# Designing an antibody Fv against olivetolic acid cyclase

An exposed aspartate, flanked by valines on a helix, marks this site on olivetolic acid cyclase from Cannabis sativa. All structures and binding effects described here are computed, and none is measured.

Target: MAVKHLIVLKFKDEITEAQKEEFFKTYVNLVNIIPAMKDVYWGKDVTQKNKEEGYTHIVEVTFESVETIQDYIIHPAHVGFGDVYRSFWEKLLIFDYTPRK

Starting antibody Fv: VH: QVQLVQSGAEVKKPGASVKVSCKASGYSSNYSILHWVRQAPGQGLEWMGWIFPIFGLTNYAQKVQGRVTMTADTSTSTAYMDLRSLRSDDTAVYYCARRGYNGELDVWGQGTTVTVSS VL: DIVMTQTPLSLSVTPGQPASISCKSSQSLVDSDGTNRLYWYLQKPGQPPQLLIYEASNRFSGVPDRFSGSGSGTDFTLKISRVEAEDVGIYYCMQYVQTTYTFGQGTKVEIK

The two are predicted to dock like this:
């Protein structure tokens, strides 16, 4: 069953727009490296209904199953991405769900 | 077998540069962060920085910032550490080490002795 | 940078006796996921360092069970329940919380 992996994030105040673009460009490129990842989308919050919470961006990745998320989690490229960029974010919310209509 | 093999010993004069190589085998090295750590004679371990080969991204220790360049040739699974403007206190054994899954340095190269003397 | 302080810097042990090494950090080593990012290495004479303990308390594959790690936050301990001749060398703690790695000064362990 397909699974959506959502990452909602708040960047630290000192992170520039250029740094955020580098972050997302590198993350999206993981699709070309980690076979488990299908389709990556990201975006900025356009309605800002929760502006006081500070979250500004979302990433969505599709996986074929919950099991393939584990392949992504342990992949050296994903682990290394964390080493490079975890100092950029202040906090994250992560949801993994099977889409329903 | 997972292995890191480094280039041989070097003797340099102050002001010169040195380039140490580290060849990986037995694992997908282009996707793994590789660290460089040095040890001056009779001294402790000093972290120098890391490289993420597939993206060419680097992070250098403050003490060597501006004098070090870490590169990787993904086609040969070989990483390089280039240290410029050598001083006598750069005399050390230089190690490459792999970042393991939990952040540990789990596989180490054999070390490369660099001697800087006039 | 996070400063790592080891005590003692040198230790002479009668074979078969226990040994204990302290490592203290200038800041908490607890990462955002609750993991203590503290690692122990042994460097035997003439060899590169080798991993003993990862994430404060987990023995690496092949490490004898006489080695144990404990502690949390800023205070960590490596214990050797019965020191053997092959345990001679310099022990280092290392931290990895942010983007940089830092080692302690080392603790030399000798057999007397």
């Amino acid at each position: 069953m397909a699974v959506k992996h959502l990452i909602v994030l708040k960047f630290k105040d000192e992170i520039t727009e250029a740094q955020k673009e580098e972050f997302f460009k590198t993350y999206v490129n993981l699709v070309n490296i980690i076979p488990a990842m299908k389709d990556v989308y990201w975006g900025k919050d356009v309605t800002q209904k929760n502006k006081e919470e500070g979250y500004t961006h979302i990433v969505e990745v599709t996986f074929e199953s919950v099991e393939t998320i584990q392949d992504y989690i342990i992949h050296p490229a994903h682990v290394g991405f964390g080493d490079v960029y975890r100092s950029f974010w202040e906090k994250l919310l992560i949801f993994d769900y099977t889409p329903r209509k | 077998q997972v292995q890191l093999v480094q280039s041989g010993a070097e003797v340099k004069k102050p002001g010169a540069s040195v380039k140490v190589s580290c060849k990986a085998s037995g694992y997908s090295s282009n996707y793994s962060i590789l660290h460089w750590v040095r040890q001056a004679p009779g001294q402790g371990l000093e972290w120098m920085g890391w490289i993420f080969p597939i993206f060419g991204l680097t992070n250098y220790a403050q003490k060597v910032q501006g004098r070090v360049t870490m590169t990787a040739d993904t086609s040969t699974s070989t990483a390089y550490m280039d240290l410029r403007s050598l001083r006598s206190d750069d005399t050390a054994v230089y190690y490459c080490a792999r970042r393991g899954y939990n952040g540990e340095l789990d596989v180490w190269g054999q070390g490369t002795t660099v001697t800087v003397s006039s | 940078d996070i400063v790592m302080t080891q005590t003692p810097l040198s230790l002479s042990v009668t074979p078969g006796q226990p040994a204990s090494i302290s490592c203290k950090s200038s800041q908490s080593l607890v990462d955002s996921d609750g993991t203590n990012r503290l690692y122990w290495y042994l460097q035997k004479p003439g060899q590169p360092p080798q991993l003993l303990i990862y994430e404060a308390s987990n023995r690496f594959s092949g490490v004898p069970d006489r080695f144990s790690g404990s502690g949390s936050g800023t205070d960590f301990t490596l214990k050797i329940s019965r020191v053997e001749a092959e345990d001679v060398g310099i022990y280092y703690c290392m931290q990895y919380v942010q983007t940089t790695y830092t080692f302690g000064q080392g603790t030399k362990v000798e057999i007397k």

Antibody residues carry H: for the heavy chain or L: for the light chain, and target residues have no prefix. Numbering is sequential along each chain. Each mutant is made from the template, the best design so far.

At the start, CDR-H2 lies across the helices bearing Thr26 and Val84. H:Arg99 forms a salt bridge with the aspartate, Asp83, and the light chain gathers around Arg86.

1. Problem: What does L:Tyr96Asn, a ring exchanged for a small amide in CDR-L3, do to binding? Solution: It is predicted to strengthen binding, and the mutant becomes the template. Tyrosine lies against Asp83 and Arg86 and hydrogen-bonds to both, while asparagine keeps only a backbone hydrogen bond to Arg86. Some heavy-chain contacts also disappear, so the contacts do not explain the gain.

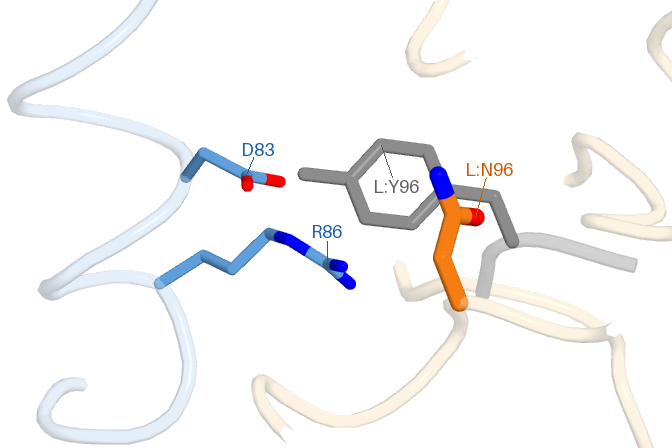
L:Tyr96Asn beside Asp83 and Arg86, with the old side chain gray, the new one orange and target residues blue. These views use one predicted model apiece and draw its polar contacts as dashes; the text counts only contacts that most of the models share.

2. Problem: How does L:Tyr101Leu, further along CDR-L3, fare? Solution: Computed binding goes down, and the template stays. Tyrosine only grazes Asp83, and leucine has no lasting contact with the target. H:Arg99 now sits near Arg86, so repulsion between their positive charges may contribute.

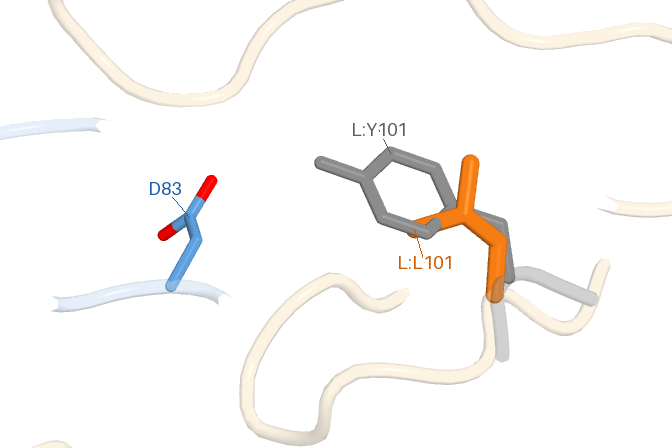
L:Tyr101Leu shown with Asp83.

3. Problem: What follows when L:Gln98Trp puts a large ring into CDR-L3? Solution: Predicted binding is about the same, and glutamine stays. Its faint contact with Arg86 gives way to a backbone hydrogen bond, and the tryptophan rests on Ser87. Added contact need not mean a better design.

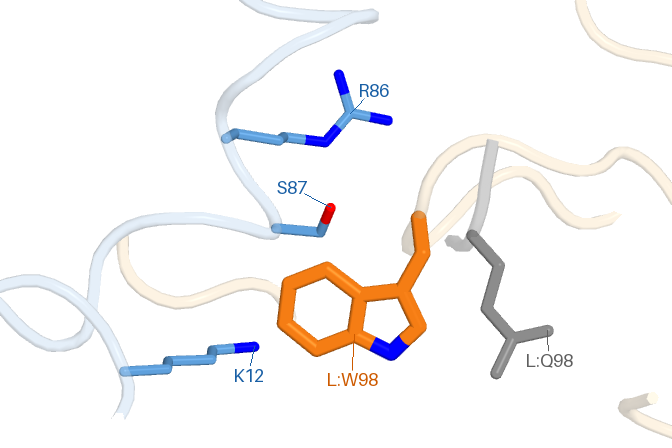
L:Gln98Trp with Lys12, Arg86 and Ser87.

4. Problem: What is the joint effect of H:Ile33Leu/H:Phe52Trp/H:Leu57Lys/L:Tyr101Leu? Solution: The result is a slight predicted gain, and all four replacements enter the template. In CDR-H1, H:33 shifts from Gly80 to Asp83. In CDR-H2, the larger ring at H:52 keeps Gly80 and Val84, leaves Ala77, and reaches Thr26 and Phe81. Nearby, H:57 trades packing against Tyr85 for a hydrogen bond to it and a salt bridge with Glu22. L:Leu101, unfavorable alone, again lies clear of the target. This mutant cannot assign credit to any one replacement.

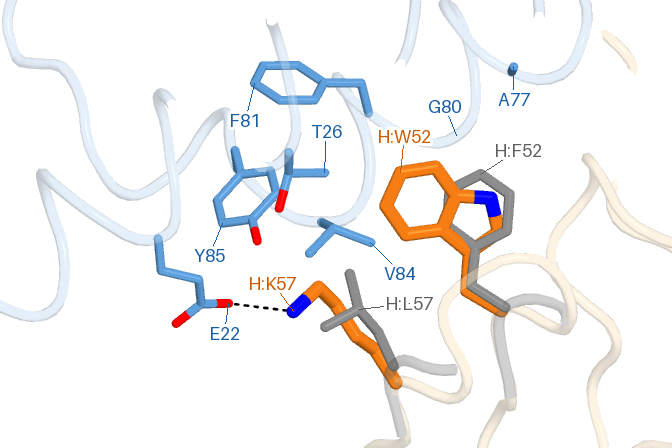
H:Phe52Trp/H:Leu57Lys among Glu22, Thr26, Gly80, Phe81, Val84 and Tyr85.

5. Problem: Does a positive charge in CDR-L3, through L:Thr99Arg, change matters? Solution: Computed binding holds roughly level, so threonine remains. Threonine skims Asp83, Val84 and Ser87. The longer arginine leans on Val84 and Ser87 and hydrogen-bonds to the Val84 backbone, perhaps only repaying the cost of ordering a flexible side chain.

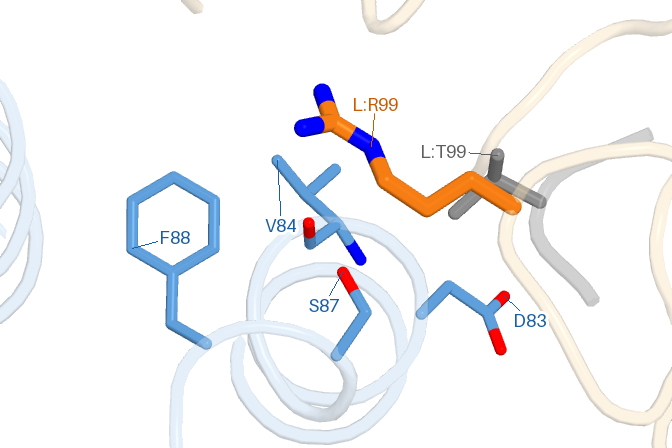
L:Thr99Arg near Asp83, Val84, Ser87 and Phe88.

6. Problem: What happens when H:Leu33Ala shortens a CDR-H1 side chain to a methyl group? Solution: The predicted loss is large, and leucine is retained. Leucine presses against Asp83, whereas alanine makes no consistent contact. Neighbors shift too, with H:Trp52 leaving Thr26 and H:Tyr31 leaving His75 and Ala77. Leucine probably both fills space and supports the surrounding rings.

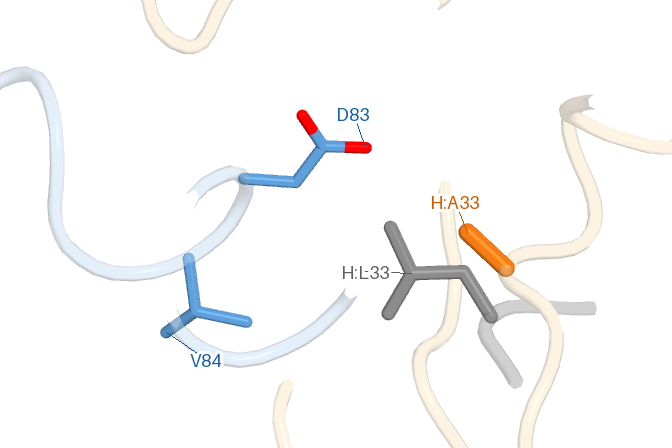
H:Leu33Ala opposite Asp83 and Val84.

7. Problem: And if its neighbor grows, as in H:Ser32Phe? Solution: This is expected to hurt, and serine stays. Phenylalanine turns a light touch on Pro76 into real packing, but H:Tyr31 loses Ala77, and H:Tyr101 in CDR-H3 loses Ile74 and Val79. The ring seems to win its contact at the expense of others.

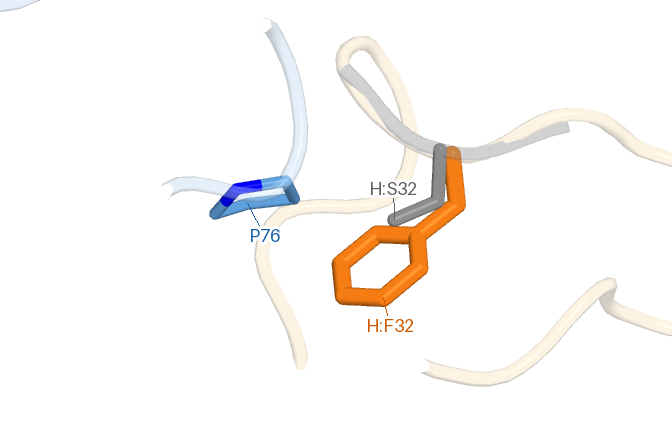
H:Ser32Phe next to Pro76.

8. Problem: How does CDR-H2 respond to the polar replacement H:Trp52Gln? Solution: The mutant is a far poorer predicted binder and is set aside. Glutamine still meets Gly80 and Val84 but misses Thr26 and Phe81, while H:Phe55 moves off Asn29 and Ile33. A narrow amide is probably a poor substitute for a broad ring on this largely nonpolar surface.

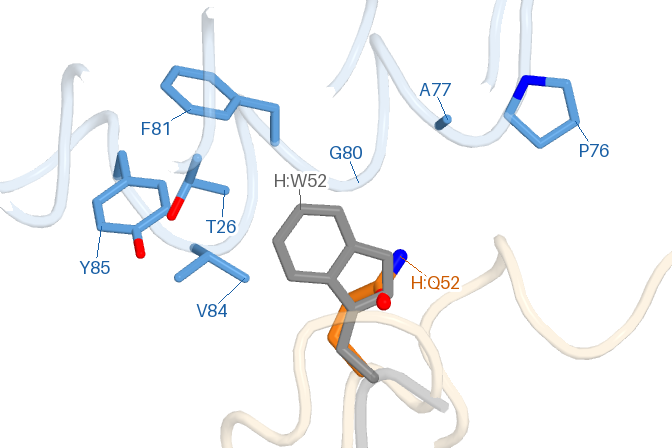
H:Trp52Gln facing Thr26, Gly80, Phe81 and Val84.

9. Problem: What comes of H:Leu33Val/H:Arg99Leu/L:Asn96Tyr/L:Gln98Glu? Solution: The set is predicted to weaken binding and is not kept. In CDR-H3, leucine still touches Asp83 but gives up arginine's salt bridge and its contact with Val79. H:Val33 only brushes the helix, L:Tyr96 regains its hydrogen bond to Asp83, and L:Glu98 drifts from Arg86 toward Ser87. The missing charge pair is a plausible cause, though it is not isolated here.

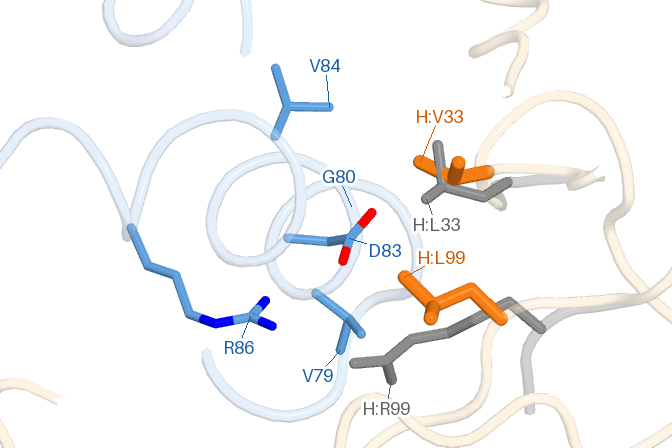
H:Arg99Leu/H:Leu33Val with Val79, Gly80, Asp83, Val84 and Arg86.

10. Problem: What if H:Tyr31Gly removes a CDR-H1 side chain altogether? Solution: Computed binding goes up slightly, and glycine joins the template. Tyrosine covers Ile33, His75, Pro76 and Ala77, whereas glycine hardly reaches the target. Meanwhile H:Ile54 gains Ala77 and L:Thr99 gains Asp83, so a small resettling of the interface may offset the missing ring.

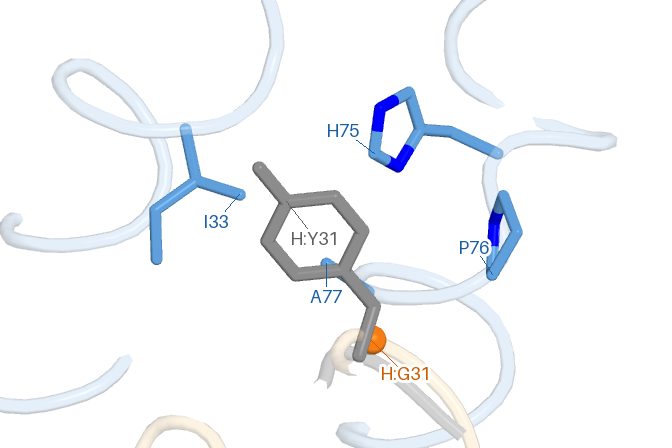
H:Tyr31Gly alongside Ile33, His75, Pro76 and Ala77.

11. Problem: Where does H:Gly31Ile/H:Leu33Lys/H:Lys57Asn/L:Gln98Glu lead? Solution: It brings a large predicted loss, leaving the template unchanged. The replacements remove the leucine against Asp83 and the lysine paired with Glu22, and also alter two lightly engaged positions. The mutant cannot be placed reliably on the target, so its contacts offer no explanation.

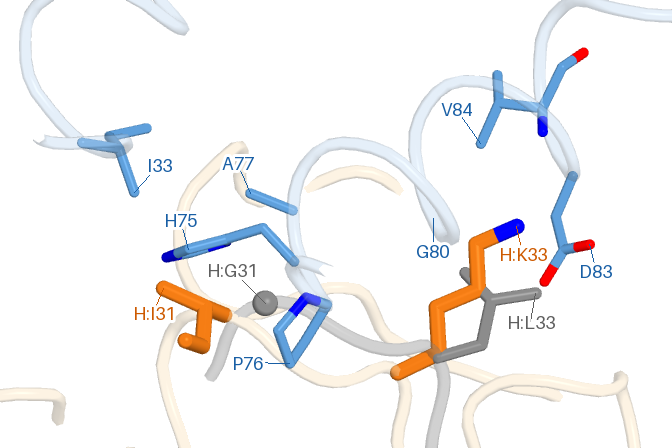
H:Gly31Ile/H:Leu33Lys shown with Pro76, Ala77, Gly80, Asp83 and Val84.

12. Problem: How does a plain phenyl ring in CDR-H1, H:Gly31Phe, compare? Solution: There is little change in predicted binding, and glycine stays. Phenylalanine recovers the former tyrosine's contacts with Ile33, His75, Pro76 and Ala77. However, H:Ile54 loses Ala77 and H:Arg99 loses Val79, and these changes may cancel out.

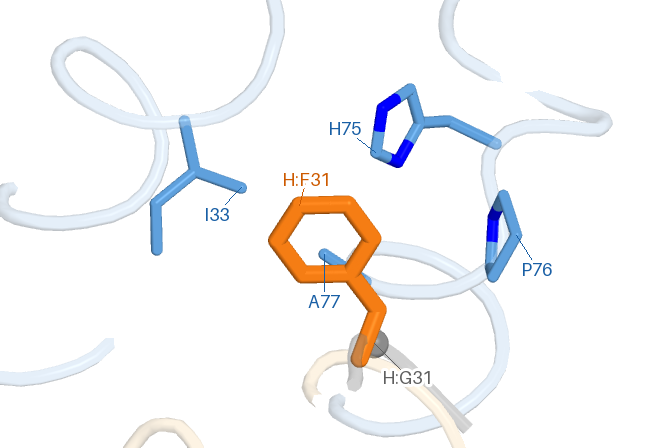
H:Gly31Phe beside Ile33, His75, Pro76 and Ala77.

13. Problem: What results from exchanging aromatic residues in CDR-H2 and CDR-H3 with H:Trp50Tyr/H:Trp52Met/H:Phe55Leu/H:Tyr101Trp? Solution: Computed binding falls sharply, and none is carried forward. H:Tyr50 preserves the contact with Val84, and H:Trp101 adds Ile73 to Ile74 and Val79. H:Met52 gains Ala77 but loses Thr26, Phe81 and Val84, while H:Leu55 trades Asn29, Leu30 and Ile33 for Phe81. Given mutant 8, H:52 is a reasonable suspect, though the blame may be shared.

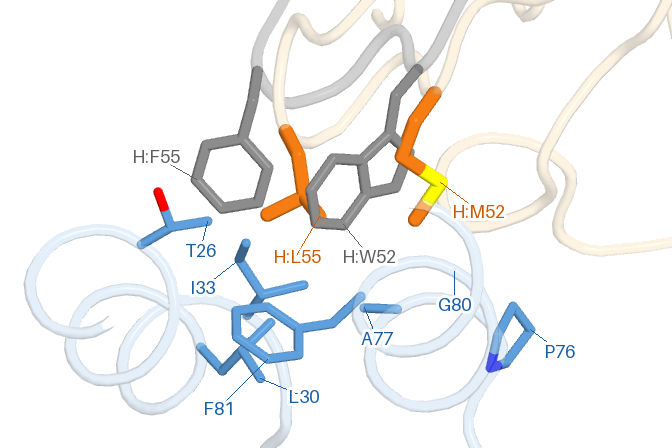
H:Trp52Met/H:Phe55Leu amid Thr26, Leu30, Ile33, Ala77, Gly80 and Phe81.

14. Problem: What does H:Trp52Phe, a return to the starting residue, do alone? Solution: It is predicted to weaken binding greatly, so tryptophan remains. Phenylalanine sits on Ala77, Gly80 and Val84 without reaching Thr26 or Phe81. Glutamine misses the same residues, which suggests that this template needs the indole's full span between the helices.

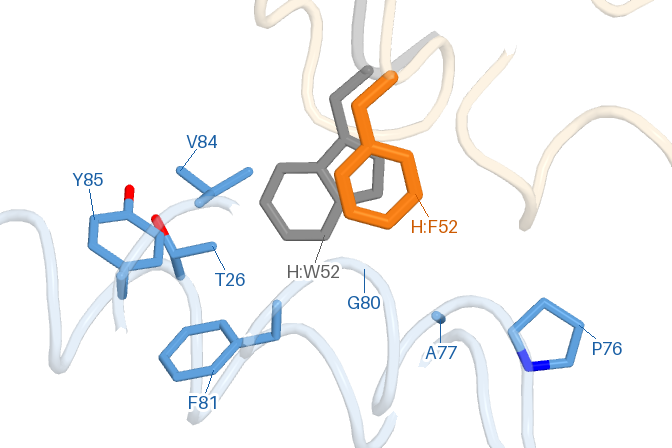
H:Trp52Phe with Thr26, Ala77, Gly80, Phe81 and Val84.

15. Problem: How does redistributing charge through H:Phe55Arg/H:Lys57His/H:Arg99Tyr/L:Asp31Tyr turn out? Solution: This is a much poorer predicted binder, and the template stands. H:Arg55 leaves Asn29, Leu30 and Ile33, pairs with Glu22 and hydrogen-bonds to Thr26. H:His57 holds Glu22 by a hydrogen bond in place of a salt bridge. H:Tyr99 touches Asp83 but cannot match its charge, and L:Tyr31 in CDR-L1 settles against Arg86. The new salt bridge apparently fails to make up for the combined losses.

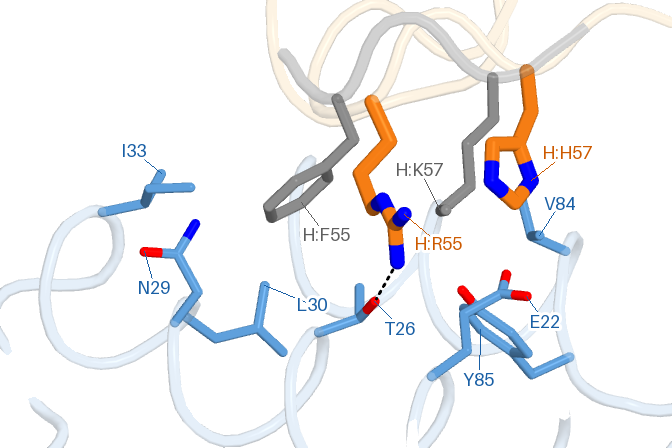
H:Phe55Arg/H:Lys57His near Glu22, Thr26, Asn29, Leu30, Ile33 and Val84.

16. Problem: What about the largest side chain in place of the smallest, H:Gly31Trp? Solution: A predicted loss follows, and glycine is kept. Tryptophan covers Ile33, His75, Pro76 and Ala77, while H:Ile54, H:Arg99 and L:Thr99 lose packing elsewhere. None of the rings tried here beats glycine, and the bulkiest may disturb the seating of the loops most.

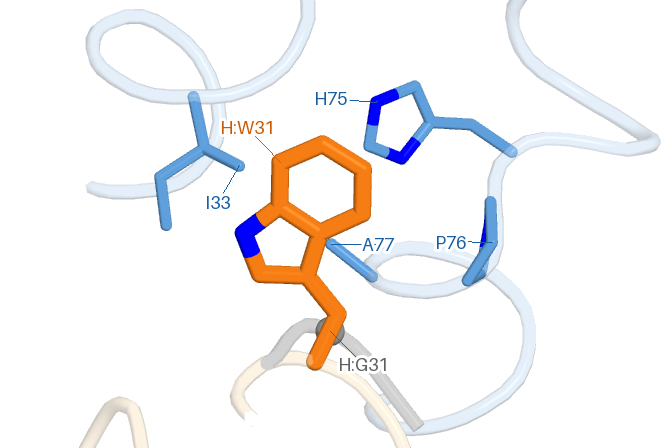
H:Gly31Trp next to Ile33, His75, Pro76 and Ala77.

17. Problem: What is the effect of H:Arg99Thr, a short neutral residue in CDR-H3? Solution: It is expected to hurt, so arginine stays. Threonine scarcely reaches Val79 or Asp83, the salt bridge is gone, and H:Tyr101 also slips off Val79. Together with mutants 9 and 15, this suggests that a long, positive side chain suits the position.

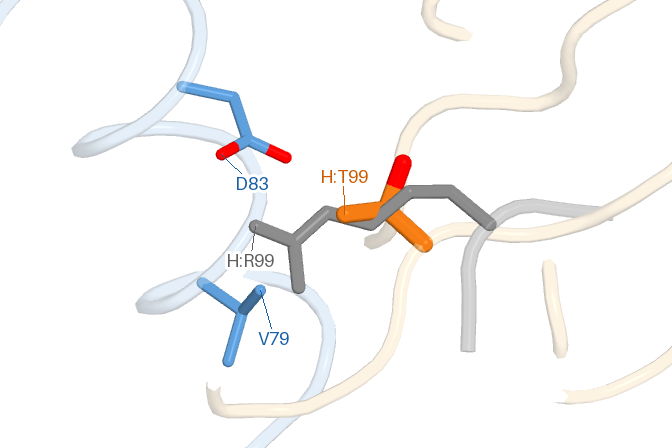
H:Arg99Thr opposite Val79 and Asp83.

18. Problem: How does H:Phe55Leu in CDR-H2 behave by itself? Solution: Predicted binding is essentially unchanged, and the replacement is not adopted. Leucine keeps Thr26 but lets go of Asn29, Leu30 and Ile33. Elsewhere, H:Ser32 gains packing and a backbone hydrogen bond with Pro76, and H:Trp52 reaches Tyr85. The phenyl ring's contacts appear dispensable.

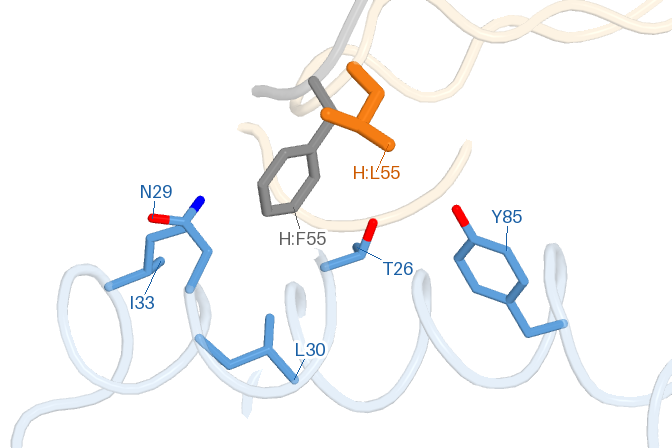
H:Phe55Leu with Thr26, Asn29, Leu30, Ile33 and Tyr85.

19. Problem: And the shorter, branched side chain of H:Phe55Val? Solution: Computed binding goes up, and this mutant becomes the template. Of phenylalanine's contacts, valine retains only a trace with Thr26. H:Lys57 gains Val84, and H:Arg99 loses packing against Asp83 while keeping the salt bridge. A compact residue may let the loop settle, but the contacts do not clearly explain the gain.

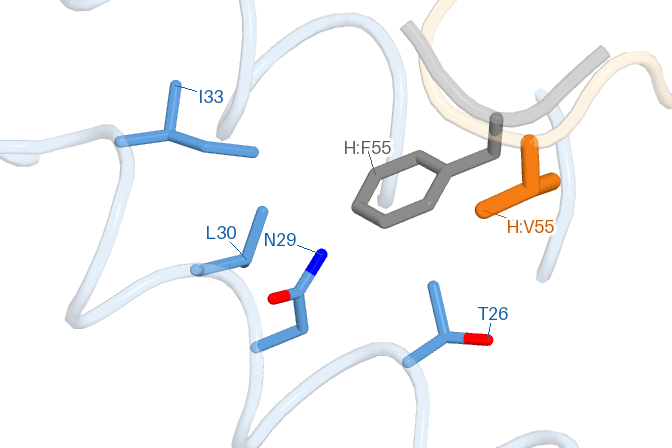
H:Phe55Val facing Thr26, Asn29, Leu30 and Ile33.

Mutant 19 is the best design overall, a far better predicted binder than the start, with a confidently modelled interface. It carries H:Tyr31Gly/H:Ile33Leu/H:Phe52Trp/H:Phe55Val/H:Leu57Lys/L:Tyr96Asn/L:Tyr101Leu.

Final design: VH: QVQLVQSGAEVKKPGASVKVSCKASGYSSNGSLLHWVRQAPGQGLEWMGWIWPIVGKTNYAQKVQGRVTMTADTSTSTAYMDLRSLRSDDTAVYYCARRGYNGELDVWGQGTTVTVSS VL: DIVMTQTPLSLSVTPGQPASISCKSSQSLVDSDGTNRLYWYLQKPGQPPQLLIYEASNRFSGVPDRFSGSGSGTDFTLKISRVEAEDVGIYYCMQNVQTTLTFGQGTKVEIK

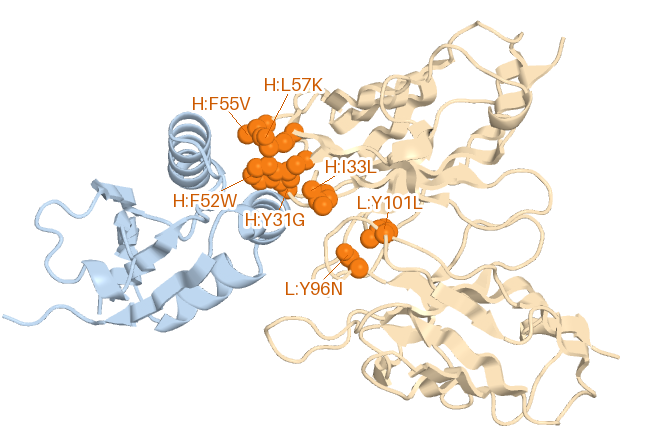
The whole final complex, with the target pale blue, the binder pale orange and side chains that differ from the start as orange spheres.

What, then, does this target want from a binder? The predictions most strongly favor tryptophan at H:52, spanning Thr26, Gly80, Phe81 and Val84, and a leucine-sized nonpolar side chain at H:33 against Asp83. They also favor arginine at H:99 to pair with that aspartate. Around this core, the model places H:Trp50 on Val84 and H:Tyr101 on Ile74 and Val79, with salt bridges from H:Lys57 to Glu22 and from L:Asp31 to Arg86, although none of these is tested alone.

Elsewhere, the predictions favor modest side chains: valine at H:55, serine at H:32, asparagine at L:96 and, narrowly, glycine at H:31, where phenylalanine does about as well. They argue against shrinking H:52 or H:33, removing the charge at H:99, and placing phenylalanine at H:32 or tryptophan at H:31. Larger residues at L:98 and L:99 add contacts with no predicted benefit.